Reshaping a nanobody against a Cryobacterium thioredoxin family protein

The starting design was a nanobody seated against a helix and a neighboring strand of its target, a thioredoxin family protein from Cryobacterium. The structures and binding effects described here were computed, not measured, and could be mistaken.

Target sequence, possibly one domain of the protein: MTRIILLTQASCVSCEQAKIALARLALEFPLEVEEIPLGSETGRALALRHAVAFAPGVLVDGALFSYGRLPEKKLRHQLSQLVKMTGAARIGASE

Starting nanobody: EVQLVESGGGLVQAGGSLRLSCVASGITVEKSLLAWYRQPPGNERDWVATIVRRIELYADSVKGRFTVSRDNAKNTLYLQMNSLEPEDTATYYCWDWGNKIWGQGTLVTVSS

Co-folded model of the target and the binder:
Amino acid sequence: MTRIILLTQASCVSCEQAKIALARLALEFPLEVEEIPLGSETGRALALRHAVAFAPGVLVDGALFSYGRLPEKKLRHQLSQLVKMTGAARIGASE
Amino acid sequence: EVQLVESGGGLVQAGGSLRLSCVASGITVEKSLLAWYRQPPGNERDWVATIVRRIELYADSVKGRFTVSRDNAKNTLYLQMNSLEPEDTATYYCWDWGNKIWGQGTLVTVSS
Repeated sequence: MTRIILLTQASCVSCEQAKIALARLALEFPLEVEEIPLGSETGRALALRHAVAFAPGVLVDGALFSYGRLPEKKLRHQLSQLVKMTGAARIGASE
Repeated sequence: EVQLVESGGGLVQAGGSLRLSCVASGITVEKSLLAWYRQPPGNERDWVATIVRRIELYADSVKGRFTVSRDNAKNTLYLQMNSLEPEDTATYYCWDWGNKIWGQGTLVTVSS
């Protein structure tokens, strides 16, 4: 289960596009999605920690993936790699 | 054949509540990517809310006031709309991303 944190702000077209992209990816991959407003105490702390300059901020399992937009093809690729690694570990392949 | 049929629209005063339903046939709502959109008079259709698996996603303008949900046994998608404002006046549509199918829409009018 991959955990996505989406850092958002009001009146943000790119944030809306990111949500729609995450919905498409959630059909393909087991995701948890948490939206945190950049204006919140938690959102400000995460933005400072990860140097997120523009909404949307996208964190994947606690690491900065992107900000300003969600690159859906790039994220799909990364999620696909995690599935391959998990499948290899499940089959007992070396890690 | 995939069909989406919306219902539950009507006239309501500001601050009121409505629950919209979208009954699906030809698909299973549990395994589909369905969404609520709305089209204000004279404007484009805007995304409102999506539920996929256990994830609920909302447009900023409705977050905290609207709740999307589904009943898999009834093959139905719902939109609970609370604290309605005149700006929520629109025809509300159910959309299936997979088959690119719209429902017929249900009109919601919020008066001052």

Numbering runs sequentially along each chain, with no antibody scheme, and every swap was made in the binder. The binder's L33 in CDR1 and V52 in CDR2 covered the target helix around A23 and L27, with W47, L57 and W97 farther along, near target K19 and I20. Binder R53 and Y58 supplied hydrogen bonds, I55 reached the strand, and the framework's K63 formed a salt bridge with target E35.

Round 1 combined S32D, L33F and I55V. S32 had grazed target L27, L33 had rested on target A23, R24 and L27, and I55 had met target L31 and V33. The predicted grip loosened sharply, leaving no reliable pose. A ring at 33 may have crowded the helix, but the new charge or the shortened side chain could also have been responsible.

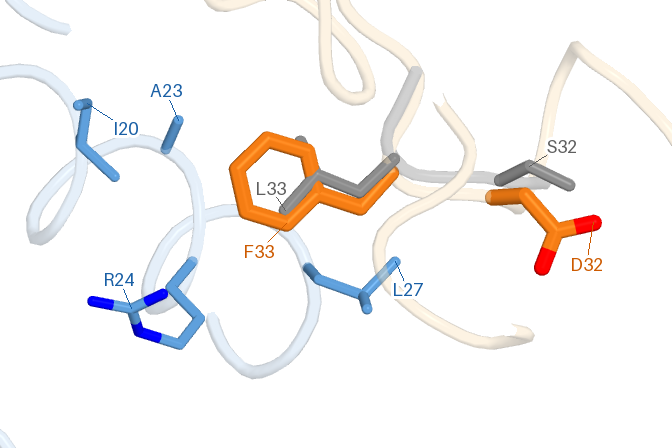
L33F and S32D near target I20, A23, R24 and L27, with old side chains in gray, new ones in orange and target residues in blue. Each close-up shows one of several predicted models, with close polar atoms joined by dashes; the text goes by what most predictions agree on, which may be fewer bonds.

Round 2 tried Y58R, where the tyrosine had made a backbone hydrogen bond to target K19. The variant was predicted to bind much like the running best, still the starting design, and was not kept. Arginine made the same bond, probably because a backbone contact depends little on the side chain.

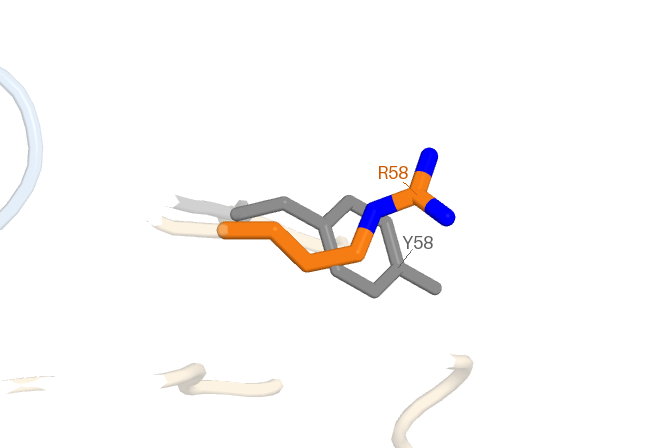
Y58R, with no target residue close enough to draw.

Round 3 paired I55T with A59E. I55 had leaned on target L31 and V33, while A59 had brushed target E16 and K19. The computed effect on binding was strongly detrimental, and the complex could not be placed with confidence. Threonine may have been too polar for the greasy strand, or the glutamate may have been repelled by target E16.

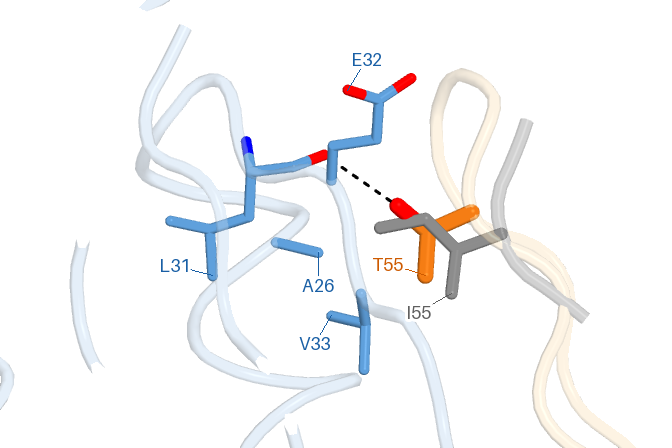
I55T near target A26, L31, E32 and V33.

Round 4 made the single swap R53M. The arginine had donated hydrogen bonds to the backbone of target A26 and L27. Predicted binding was much weaker, with no dependable pose. Carbonyl oxygens at the end of a helix welcome a positively charged donor, and methionine, despite its similar reach, presumably could not serve them.

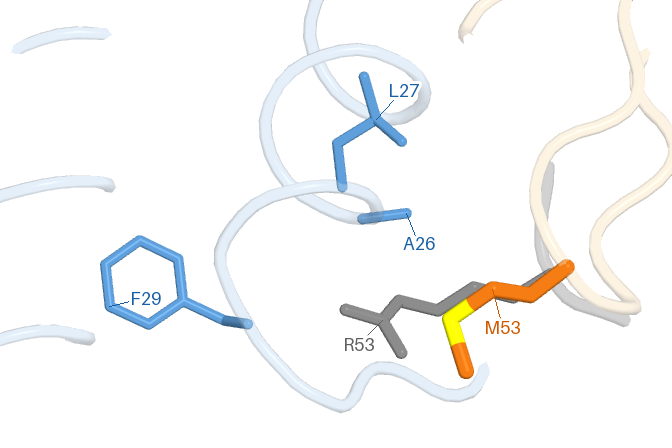
R53M laid onto the earlier pose, near target A26, L27 and F29.

Round 5 brought together S32F, R53W and I55L. S32 had skimmed target L27, R53 had bonded to the helix backbone, and I55 had touched target L31 and V33. The modelled grip slackened greatly, and no convincing arrangement emerged. Losing the arginine was a plausible cause, though the other swaps could not be judged separately.

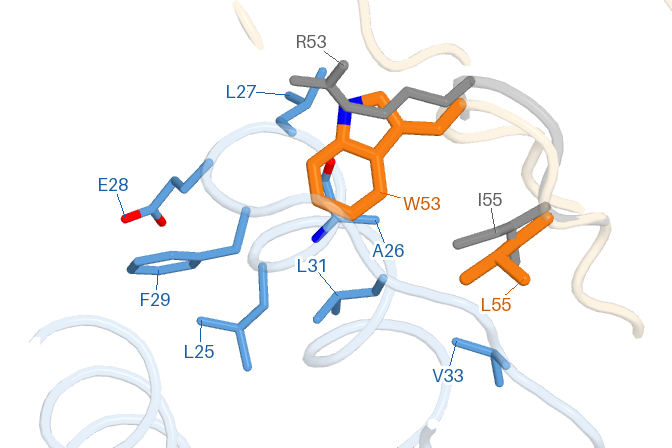
R53W and I55L laid onto the earlier pose, near target L25, A26, L27, E28, F29, L31 and V33.

Round 6 tested R53I alone, replacing the side chain that bonded to the target backbone at A26 and L27. The nanobody ended up a far weaker binder in the prediction, its position uncertain. Isoleucine's side chain cannot donate a hydrogen bond, again suggesting that hydrophobic contact was no substitute here.

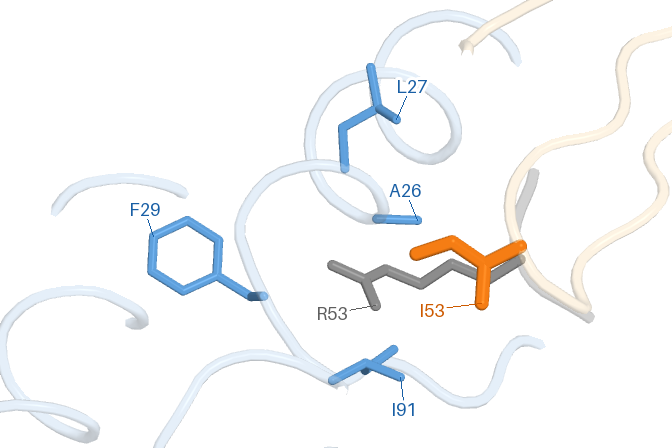
R53I near target A26, L27, F29 and I91.

Round 7 introduced L33Y and V52F. Both old residues had contacted target A23 and L27, with L33 also reaching target R24 and V52 reaching target A26. The expected effect was very unfavorable, and no trustworthy pose remained. Alanines let a partner approach a helix closely, so added rings may have had nowhere to go.

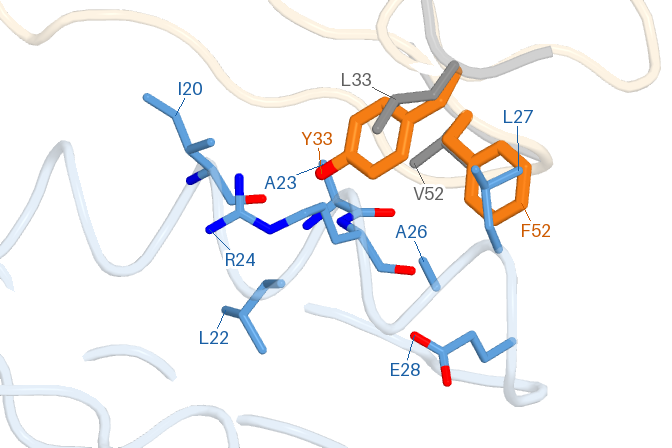
L33Y and V52F laid onto the earlier pose, near target I20, L22, A23, R24, A26, L27 and E28.

Round 8 combined L33I, R53F and Y58F. L33 had sat on the target helix, R53 had bonded to its end, and Y58 had bonded through the backbone to target K19. Computed binding was far weaker, without a settled pose. The lost donor at 53 might have been enough, so the two conservative swaps went unjudged.

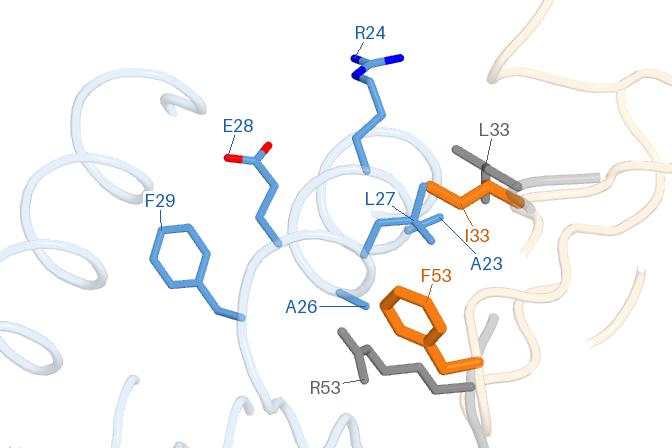
R53F and L33I laid onto the earlier pose, near target A23, R24, A26, L27, E28 and F29.

Round 9 tried L33W, where leucine had nestled against target A23, R24 and L27. The predicted hold loosened drastically, and the binder had no well-defined placement. With nothing else changed, the likeliest explanation was that tryptophan overfilled a space suited to leucine.

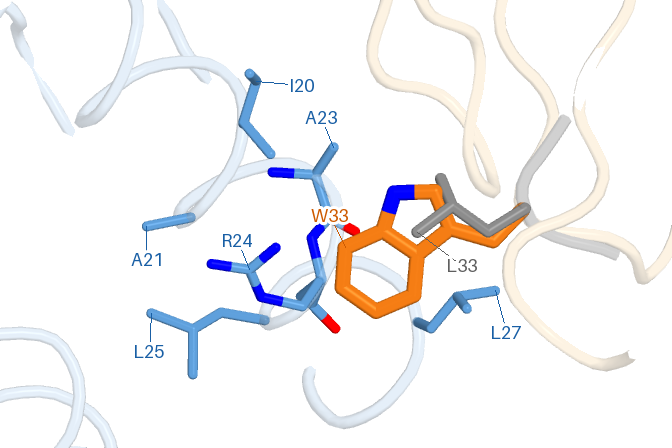
L33W laid onto the earlier pose, near target I20, A21, A23, R24, L25 and L27.

Round 10 made I55Y, replacing the isoleucine that lay against target L31 and V33. The result was modelled as a much weaker binder with no credible pose. Tyrosine's long, rigid ring and polar tip may have fitted poorly against this aliphatic patch.

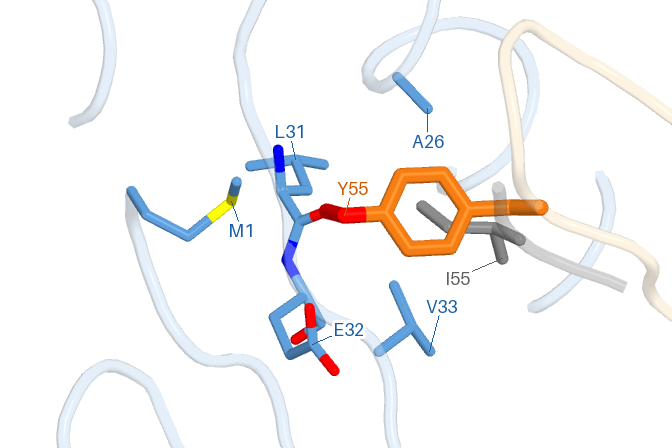
I55Y near target M1, A26, L31, E32 and V33.

Round 11 tested K31W in CDR1, where the lysine had only glanced off target L27. The predicted effect was severely detrimental, leaving the docking unresolved. So faint a contact did not explain the loss, although a bulky ring might have disturbed the loop.

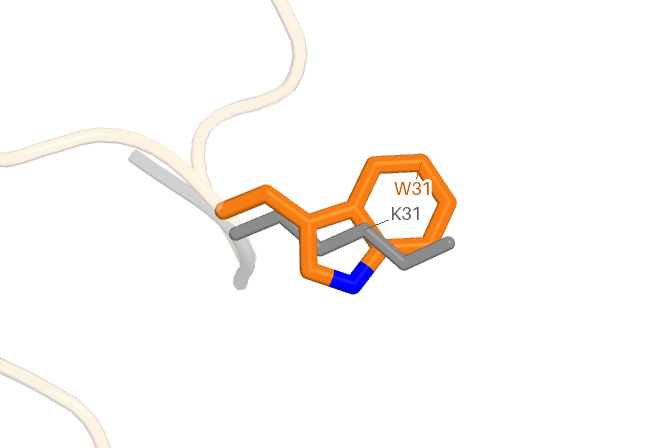
K31W, with no target residue near enough to show.

Round 12 tried V52Y. Valine had fitted against target A23, A26 and L27. Binding was computed to be much weaker, and no firm pose was found. This swap stood alone, which strengthened the inference that the helix left too little room for a ring at 52.

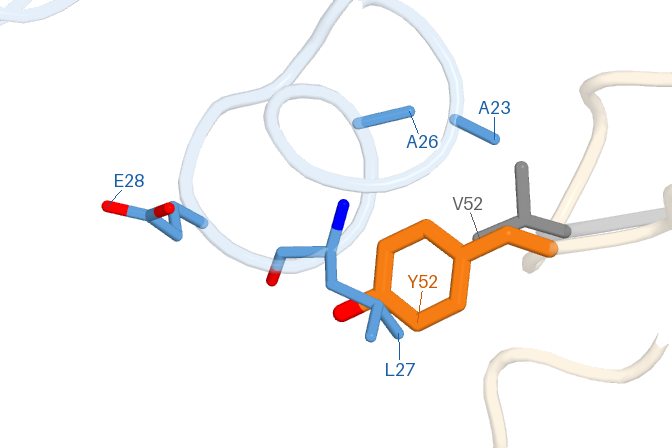
V52Y laid onto the earlier pose, near target A23, A26, L27 and E28.

Round 13 made V29I, at a CDR1 position with no lasting contact with the target. The predicted grip tightened, and the variant became the running best. Isoleucine made no consistent contact either, so the interface did not explain the gain. The extra carbon may have helped support the loop from within.

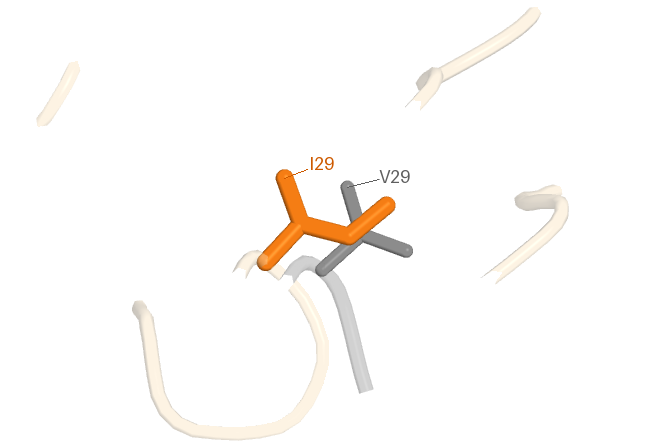
V29I, with no target residue within drawing range.

Round 14 tried E56I in CDR2, where glutamate had not engaged the target in any sustained way. The nanobody came out a far weaker binder in the calculation, with no reliable pose, and the swap was dropped. The contacts offered no explanation.

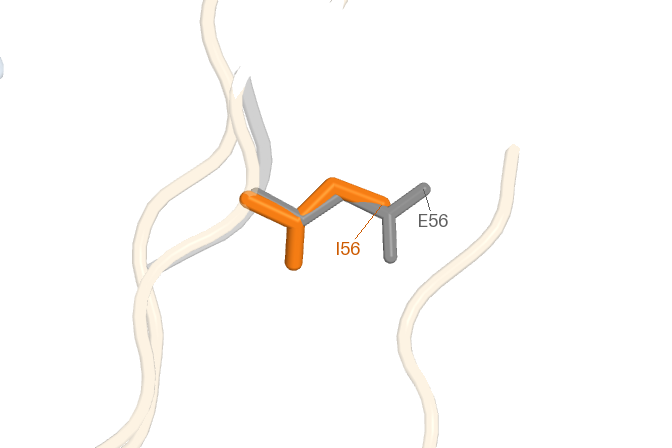
E56I, with no target residue close enough to appear.

Round 15 combined R53K, R54T and W97E. R53 had bonded to the backbone of target A26 and L27, R54 had made no regular contact, and W97 in CDR3 had rested on target I20. The predicted effect was strongly favorable, and all three swaps entered the running best.

K53 kept the hydrogen bond to target A26 and lay against A26 and L27, while T54 stayed clear of the target. E97 gave up the I20 contact for a salt bridge with target R24, and binder D60 gained a backbone hydrogen bond to target E16. Adding a complementary charge while keeping a donor at 53 could explain the gain, but no swap could be credited alone.

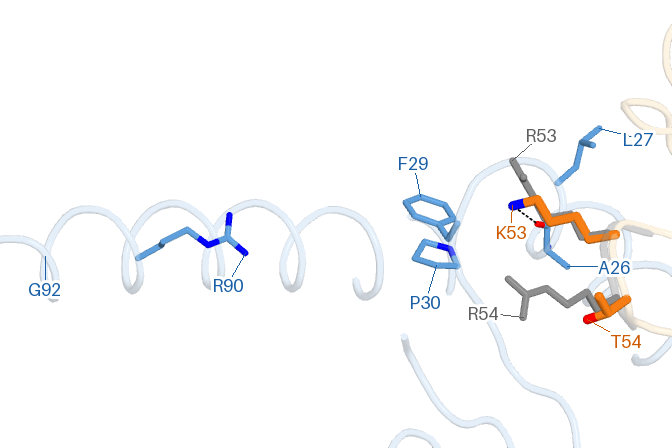
R53K and R54T near target A26, L27, F29, P30, R90 and G92.

Round 16 paired I55L with L57F. By then I55 only brushed target A26, L31 and V33, while L57 contacted target K19 and A23. Predicted binding was stronger, and the pair joined the running best. L55 kept the same light touch, whereas F57 retained leucine's contacts and added target L22 and V33. The ring plausibly filled space between helix and strand, though it was not tested alone.

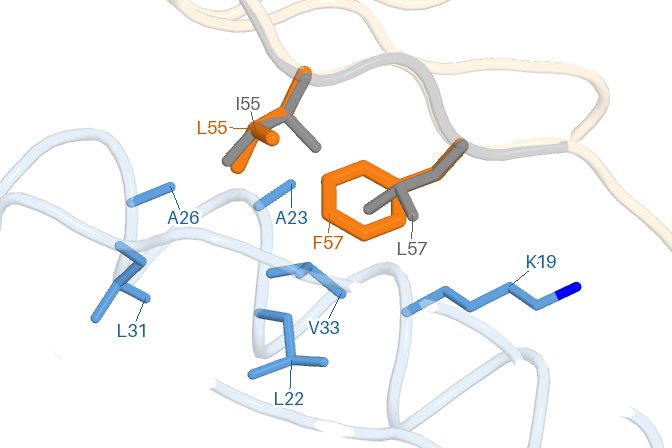
L57F and I55L near target K19, L22, A23, A26, L31 and V33.

Round 17 introduced E56I, F57L and G98Q. E56 and G98 had no persistent target contacts, and F57 had spanned target K19, L22, A23 and V33. The modelled grip stayed about as it was, so the running best stood.

L57 held only target K19, and binder K53 no longer nestled against target A26, but Q98 gained a contact with target L27. Gains and losses may have cancelled. I56 remained out of contact and was tolerated this time, so its effect seemed to depend on the surrounding sequence.

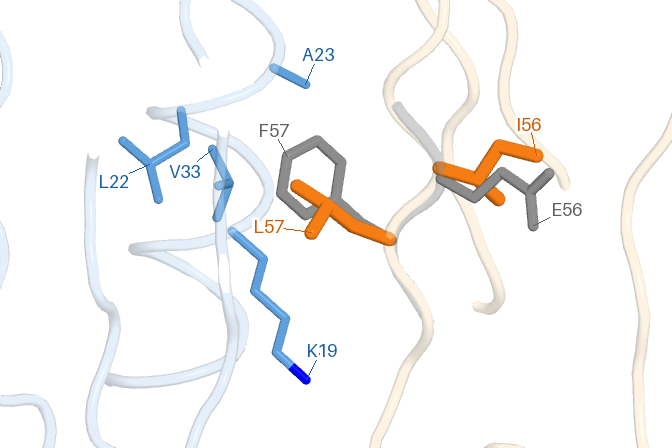
F57L and E56I near target K19, L22, A23 and V33.

Round 18 combined L33Y, V52T and F57Y. L33 and V52 had shared target A23 and L27, and F57 had bridged helix and strand. The variant was predicted to be a much weaker binder, lacking a convincing pose, and was set aside. Every swap added a hydroxyl to a largely nonpolar contact, and tyrosine added bulk at 33, so several causes were possible.

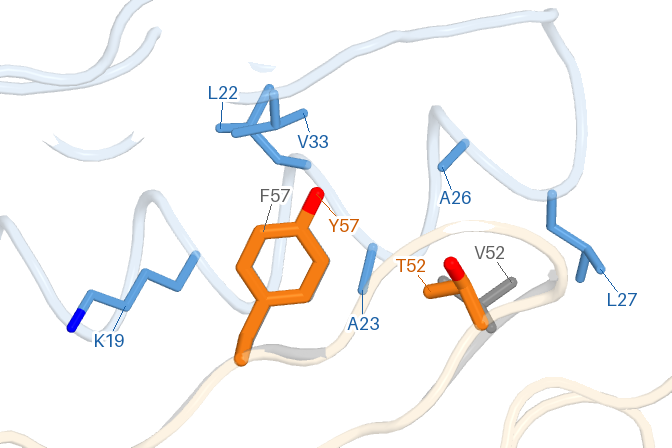
F57Y and V52T laid onto the earlier pose, near target K19, L22, A23, A26, L27 and V33.

Round 19 tried S32G, where serine had lightly touched target L27. The computed effect was essentially neutral, and the swap was not kept. Glycine grazed the same residue, suggesting that the serine hydroxyl contributed little.

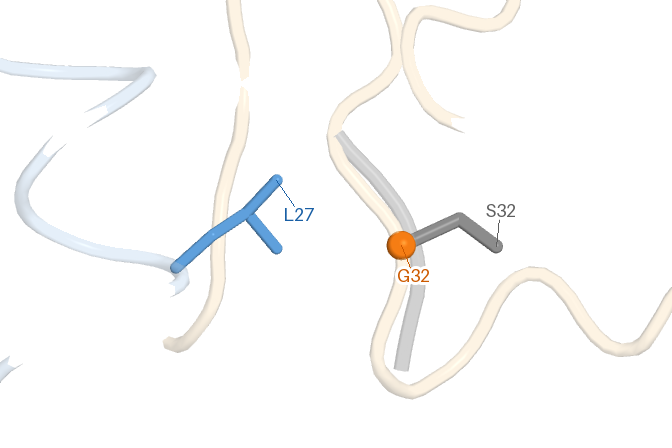
S32G beside target L27.

The best design overall came from round 16 and carried V29I, R53K, R54T, I55L, L57F and W97E. It was predicted to bind far better than the start, with a confidently modelled interface.

Final nanobody: EVQLVESGGGLVQAGGSLRLSCVASGITIEKSLLAWYRQPPGNERDWVATIVKTLEFYADSVKGRFTVSRDNAKNTLYLQMNSLEPEDTATYYCWDEGNKIWGQGTLVTVSS

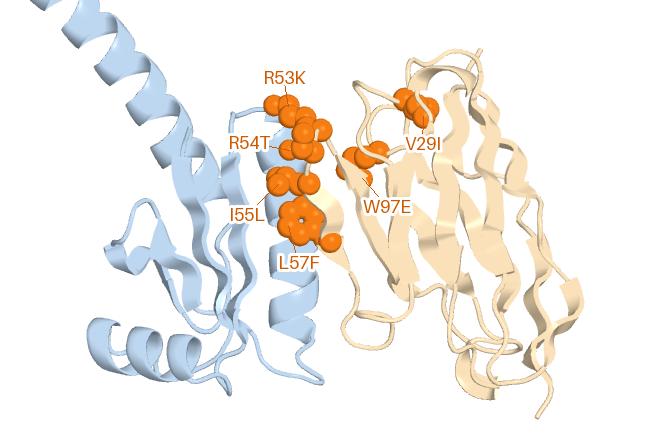
The whole final complex, with the target in pale blue, the binder in pale orange and side chains that differ from the start as orange spheres.

For this target, the predictions favored compact hydrophobic side chains at binder positions 33 and 52, leucine and valine, over target A23 and L27. They favored a long, positively charged donor at 53, lysine or arginine, for the backbone at the helix end. The best design also had an aliphatic residue at 55, phenylalanine at 57 reaching target L22 and V33, and glutamate at 97 opposite target R24, though those choices arrived in combinations. Isoleucine at 29 helped without a steady contact.

The rest of the modelled interface came from binder W47 over target E16, K19 and I20, backbone hydrogen bonds involving binder 58 and 60, and binder K63 paired with target E35. Arginine at 58 and glycine at 32 were tolerated. The predictions argued against large rings at 31, 33, 52 and 55, against hydrophobic replacements at 53, and against assuming that a position such as 56 is free to change because it does not touch the target.